# Side-chain changes in a nanobody designed against ribosomal protein bS20

The target is small ribosomal subunit protein bS20 from Planctomycetota: MPNSNSATKRLRQNVTRRDRNRAVKSDLRTQLRKVHAAVAAGDVATAEAEFIVVAKKLDQAGSSKIMHRNTASRTKSRLQKAIKAVKQKAAQ

The starting binder is a nanobody (VHH), numbered sequentially along its chain: EVQLVESGGGLVQAGGSLRLFCAASGFTLSDYIIAWLRQAPGKRREWVALIDKNEPPIYADSVKDRFTISRDNAKNTVSLQMNSLKPEDTAIYFCARLDEDFVYLWGQGTQVTVSS

The two are predicted to dock like this:
Amino acid sequence: MPNSNSATKRLRQNVTRRDRNRAVKSDLRTQLRKVHAAVAAGDVATAEAEFIVVAKKLDQAGSSKIMHRNTASRTKSRLQKAIKAVKQKAAQ
Amino acid sequence: EVQLVESGGGLVQAGGSLRLFCAASGFTLSDYIIAWLRQAPGKRREWVALIDKNEPPIYADSVKDRFTISRDNAKNTVSLQMNSLKPEDTAIYFCARLDEDFVYLWGQGTQVTVSS
Repeated sequence: MPNSNSATKRLRQNVTRRDRNRAVKSDLRTQLRKVHAAVAAGDVATAEAEFIVVAKKLDQAGSSKIMHRNTASRTKSRLQKAIKAVKQKAAQ
Repeated sequence: EVQLVESGGGLVQAGGSLRLFCAASGFTLSDYIIAWLRQAPGKRREWVALIDKNEPPIYADSVKDRFTISRDNAKNTVSLQMNSLKPEDTAIYFCARLDEDFVYLWGQGTQVTVSS
């Protein structure tokens, strides 16, 4: 069964795209875990620094449809709330 | 009842090794992010290592390449292998269950003391 050059190219592109998307999701989960760890430790400075990184990645994932925009927005909101709570405890 | 119990702490010479264990009851460890944190006297708590379902573990820079976190799903435990221990590693080590809503479950901690 002959494969056209266009069909073969499209198959290679699909595999590469899947690998890139998997890497983006894995990287995003890693950055989320770093914020969780900093919040658990009560480390406001680290939590805020890691949040800036992860918020950008969440926006990019929502825009590229790797993640639903509503899920990305809800995740950012939960992180912001958790960091605010740690900041309030540290100020007291 | 949902619990985490740490064990394996003790006194060890600098350069030595120690393995900590965290046993869970009342829930399945592999469904959650599990972290080791530590707190030295007079210092704030800091995270050490973290393991999540289907993801590689992550480590704080201060323990990278010396500590290894692993999970035994059959025993419902997480362990922390600590090699090349330094006096700076002296702390109470806590196992914690983290979730996406920032609801934490903590063990009572296990003391690790590294003498010079």

The site is mostly helical. It includes the target's basic Arg29, Arg33 and Arg78, along with His36 and the nonpolar Ala37, Val39, Ala40, Leu79 and Ala82. The binder approaches with CDR2, CDR3 and part of its framework. All structures and binding effects here are computed, with no experimental measurements behind them. Each candidate is built from, and compared with, the best design so far.

## CDR2 and the target's arginines

The first candidate combines D52L and I58L in CDR2. The binder's Asp52 forms a salt bridge with target Arg29, and both original residues rest against Arg33. The predicted effect is strongly negative, and no reliable binding pose emerges. Removing an acid beside two arginines is a plausible cause, though neither change is isolated.

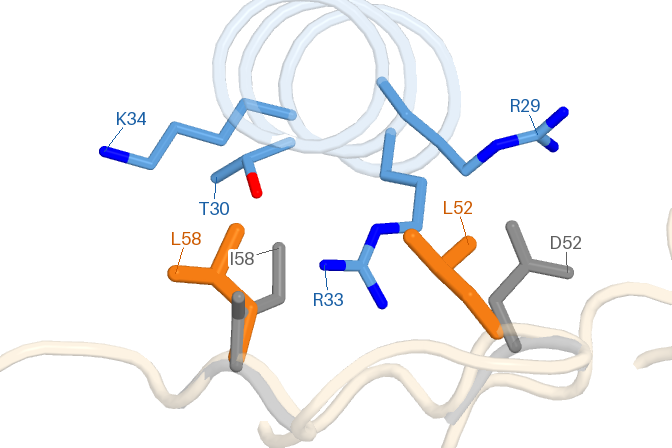
D52L and I58L overlaid on the earlier pose near target Arg29 and Arg33, with old side chains gray, new ones orange and target residues blue. Throughout, dashed lines are the polar contacts of just the one model drawn; some don't hold up in repeat predictions, and the text doesn't count them.

I58D replaces the isoleucine lying against target Arg33, while E100Y removes a CDR3 salt bridge to Arg78. This candidate comes out far behind in the prediction, with its placement uncertain. It may suffer from losing both a nonpolar contact and a charge pair.

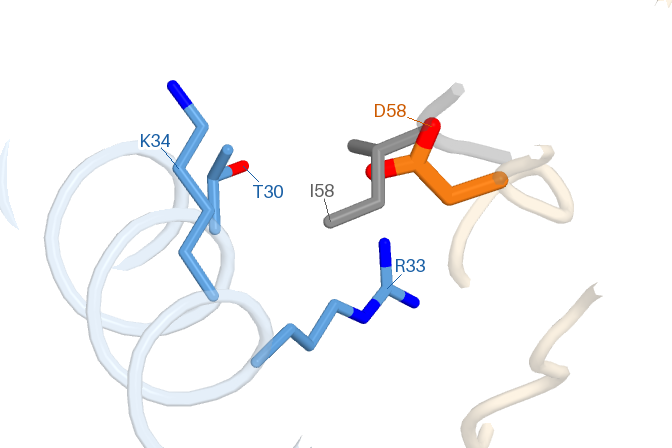
I58D beside target Thr30, Arg33 and Lys34.

## The nonpolar contacts of CDR2 and CDR3

L50I alters a CDR2 leucine that touches target Arg33, and Y104S a CDR3 tyrosine that covers Val39 and Ala40. The pair is predicted to be deleterious. No dependable pose is available, but serine would probably leave that nonpolar surface exposed.

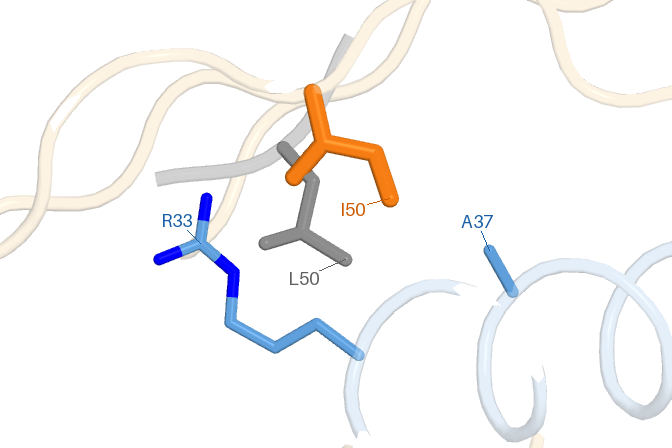
L50I near target Arg33 and Ala37.

The next candidate carries I33V, L50M and F102L. The binder's Ile33, in CDR1, grazes target Arg33, Leu50 leans on it, and Phe102 in CDR3 contacts His36, Val39, Leu79 and Ala82. The predicted effect is large and negative, leaving the complex poorly defined. Leucine may be unable to span the patch that the phenyl ring covers.

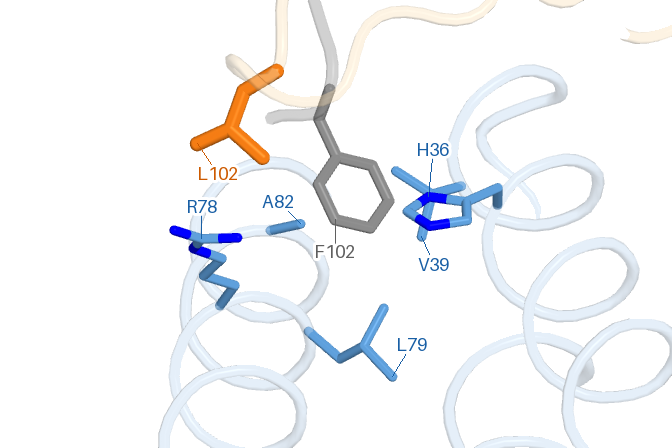
F102L among target His36, Val39, Arg78, Leu79 and Ala82.

I33A shortens the binder residue at the edge of target Arg33, and D52H replaces the acid paired with Arg29. The candidate falls behind in the prediction and has no trustworthy pose. Histidine carries no negative charge, which may account for the decline.

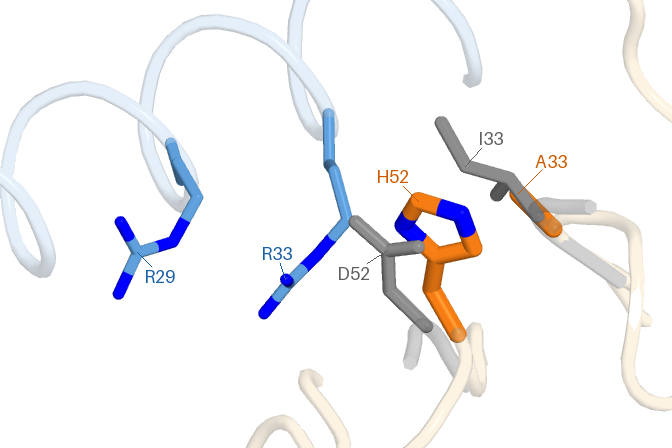
D52H and I33A near target Arg29 and Arg33.

L50F, on its own, puts a ring in place of the leucine against target Arg33. It is predicted to be strongly deleterious, and the binder is no longer placed with confidence. Position 50 seems sensitive to shape, perhaps because a rigid ring crowds the target helix.

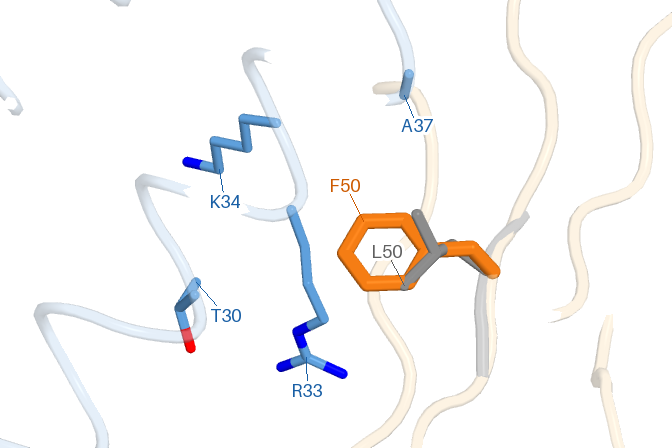
L50F overlaid on the earlier pose, near target Arg33 and Ala37.

L98P, D101P and Y104P all fall in CDR3, where Leu98 touches target His36, Asp101 pairs with Arg78, and Tyr104 meets Val39 and Ala40. The predicted effect is strongly negative, with no convincing pose. Proline restricts the backbone and lacks an amide hydrogen, so these changes likely distort the loop as well as removing contacts.

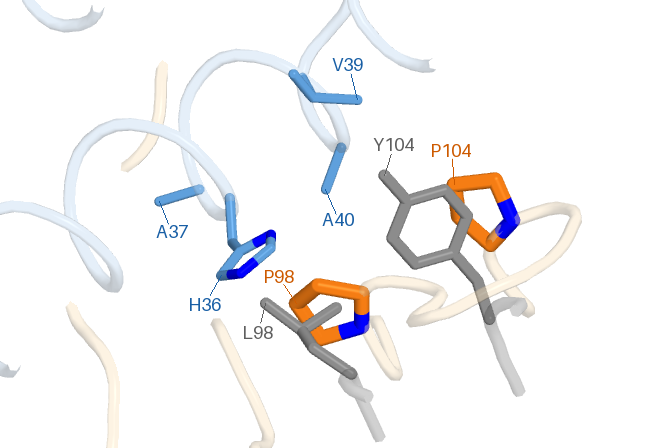
L98P and Y104P near target His36, Val39 and Ala40.

## The acidic positions and their neighbors

D52E lengthens the binder acid paired with target Arg29, while E100D shortens one paired with Arg78. Together they are predicted to be beneficial, and both are carried forward. Glu52 now forms salt bridges with Arg29 and Arg33, and Asp100 switches to Arg29, although the binder's Glu55 loses its hydrogen bond to Ser26. Gathering negative charge around these arginines probably helps, but the two contributions cannot be separated.

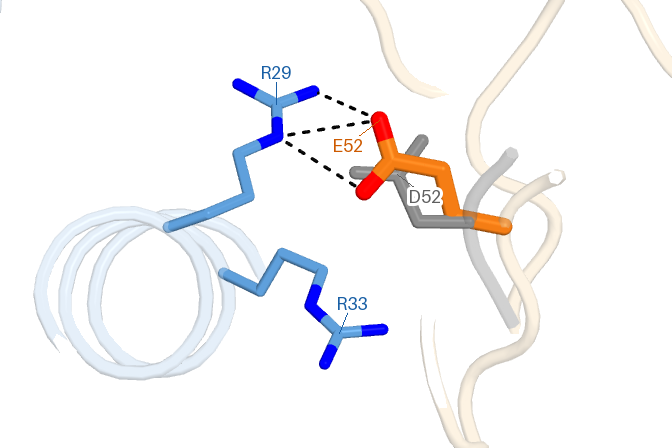
D52E beside target Arg29 and Arg33.

L50Y and E55Y introduce tyrosines into CDR2, where Leu50 contacts target Arg33 and Glu55 lies against Arg29 and Arg33. The candidate comes out far behind in the prediction, without a reliable pose. Given the result for L50F, the ring at position 50 is the likelier cause.

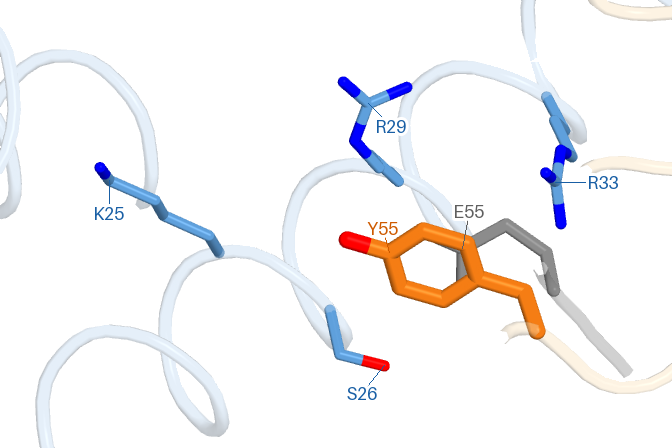
E55Y near target Ser26, Arg29 and Arg33.

I33Y, E52Q and Y104W change the binder's light contact with target Arg29 and Arg33, its salt bridges to both, and its cover over Val39 and Ala40, respectively. The predicted effect is strongly negative, and the binding mode is unresolved. Glutamine keeps glutamate's length but loses its charge, and the two enlarged side chains may also fit poorly.

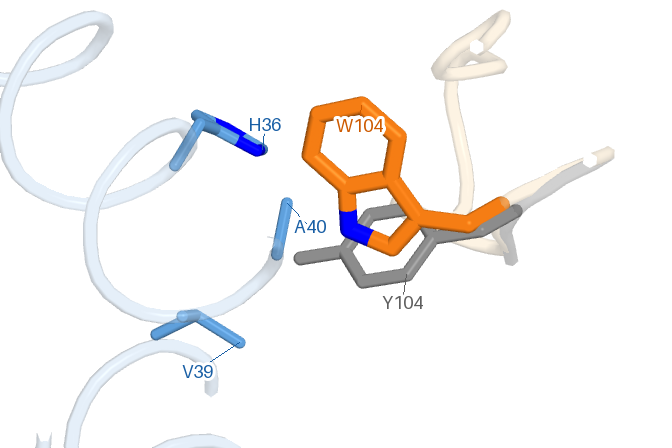
Y104W overlaid on the earlier pose, near target His36, Val39 and Ala40.

Another candidate combines E55N, D99R and F102S. The binder's Glu55 rests on target Arg29 and Arg33, Asp99 only brushes His36, and Phe102 covers the patch around Val39 and Leu79. The combination is predicted to be highly deleterious and yields no credible pose. Serine would leave the patch bare, and an added arginine may be repelled by the basic site.

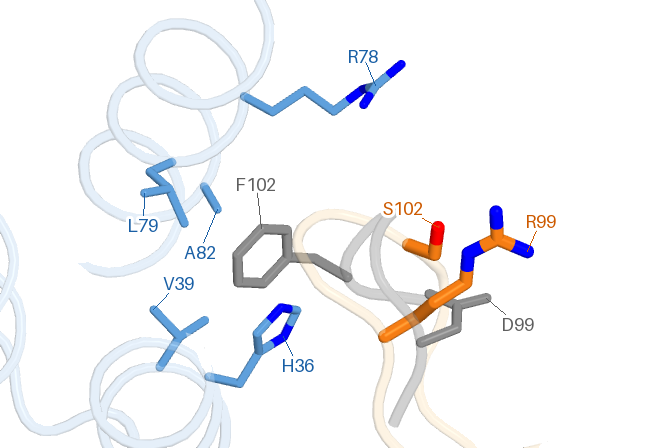
F102S and D99R overlaid on the earlier pose, near target His36, Val39, Arg78 and Leu79.

E52Y replaces the acid bridging target Arg29 and Arg33, while F102M and Y104L replace the rings that share Val39. This candidate also trails by a wide margin in the prediction, with an uncertain pose. The lost charge, the lost aromatic surface or both could be responsible.

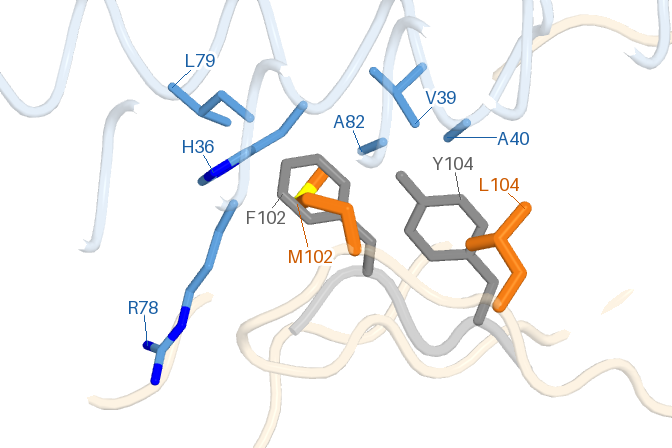
F102M and Y104L near target His36, Val39, Ala40 and Leu79.

E55Y now appears alone, replacing the glutamate against target Arg29 and Arg33. The predicted effect is positive, and the change joins the best design so far. Tyr55 lies against Arg29, where an aromatic face may suit the flat guanidinium group. This supports the inference that L50Y hurt the earlier tyrosine pair.

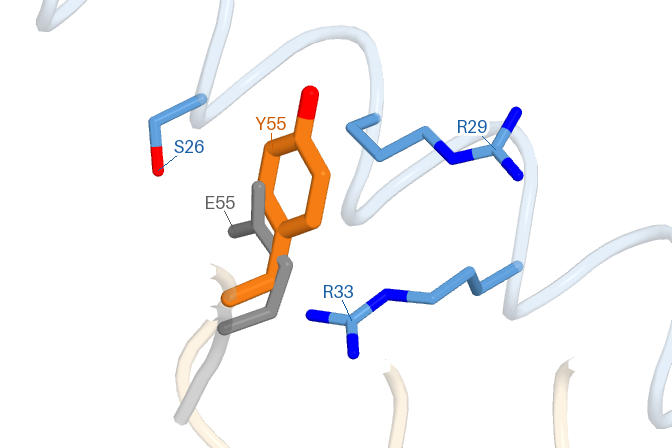
E55Y beside target Ser26, Arg29 and Arg33.

## The interface around target Arg33 and His36

D99T changes the CDR3 aspartate that brushes target His36. It is predicted to be neutral and is not adopted here. Threonine makes the same marginal contact, suggesting that the acid contributes little.

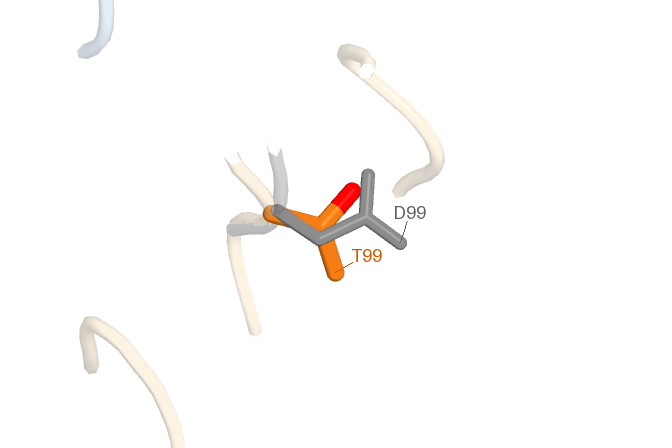
D99T, with no target residue close enough to be drawn.

I33L, L50I and E52D surround target Arg33: the binder's Ile33 grazes it, Leu50 rests on it, and Glu52 bridges it and Arg29. The candidate comes out behind in the prediction. Leu33 now packs against Arg33, Ile50 adds Ala37 and Tyr55 reaches Ser26, but Asp52 keeps only the salt bridge to Arg29. The extra packing may not make up for the shorter acid's lost bridge to Arg33.

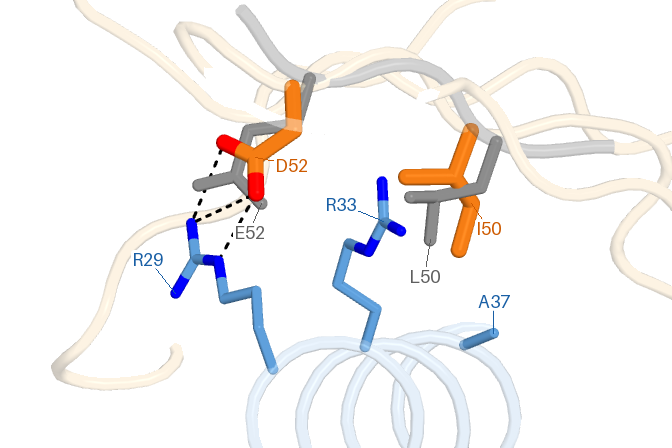
E52D and L50I near target Arg29, Arg33 and Ala37.

I58L, D99T and V103K alter, respectively, a binder contact with target Arg33, a marginal one with His36, and a CDR3 position without a persistent partner. The predicted effect is positive, and all three are kept. Leu58 touches Thr30 as well as Arg33, while Thr99 stays peripheral and Lys103 gains no steady contact. Elsewhere in the binder, Ile33 settles against Arg33, and Asp100 and Tyr104 form hydrogen bonds to His36. Better packing and a small loop adjustment may both contribute, so no single change earns the credit. Leucine's fit here also suggests that D52L was the problem in the first candidate.

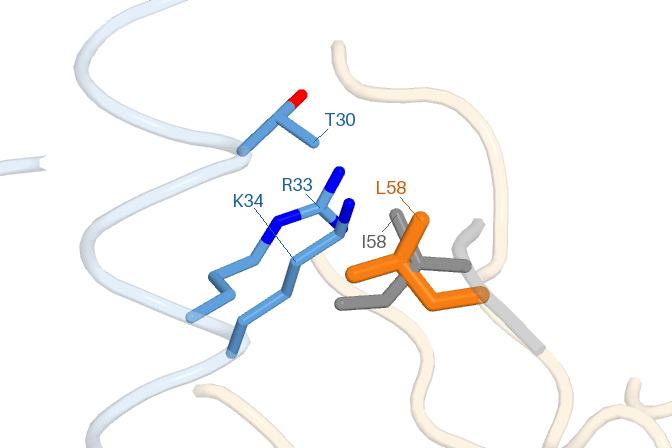
I58L beside target Thr30, Arg33 and Lys34.

## The complete interface

The best design overall carries D52E, E55Y, I58L, D99T, E100D and V103K. It comes out far ahead of the start in the prediction, with moderate confidence in the modelled interface.

Its sequence is: EVQLVESGGGLVQAGGSLRLFCAASGFTLSDYIIAWLRQAPGKRREWVALIEKNYPPLYADSVKDRFTISRDNAKNTVSLQMNSLKPEDTAIYFCARLTDDFKYLWGQGTQVTVSS

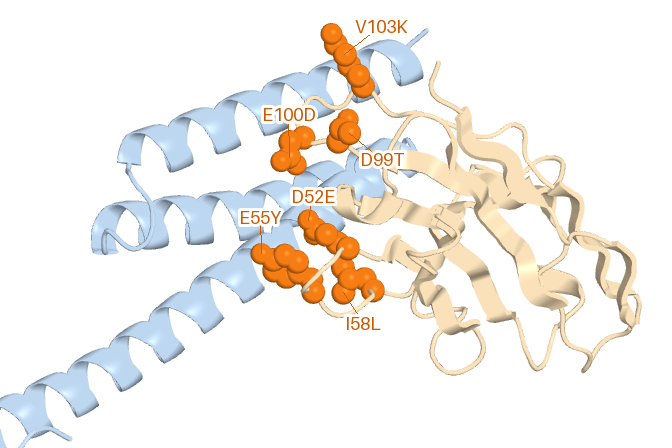
The final complex, with the target pale blue, the binder pale orange and side chains that differ from the start shown as orange spheres.

The predictions favor a binder that meets target Arg29 and Arg33 with both charge and packing. Glutamate at binder position 52 reaches both arginines, while Asp100 and Tyr55 engage Arg29. Leu50, Leu58 and Ile33 pack around Arg33.

On the target's His36, Val39, Ala40, Leu79 and Ala82, the favored designs keep the binder's aromatic Phe102 and Tyr104, though neither is changed alone. Framework residues Leu37, Trp47 and Trp106 cover the nearby alanines, and Arg44 pairs with target Asp43, all untested by substitution.

The predictions argue most directly against a ring at binder position 50. They also disfavor combinations that remove the charge at 52, shrink the side chains at 102 or 104, or put several prolines into CDR3.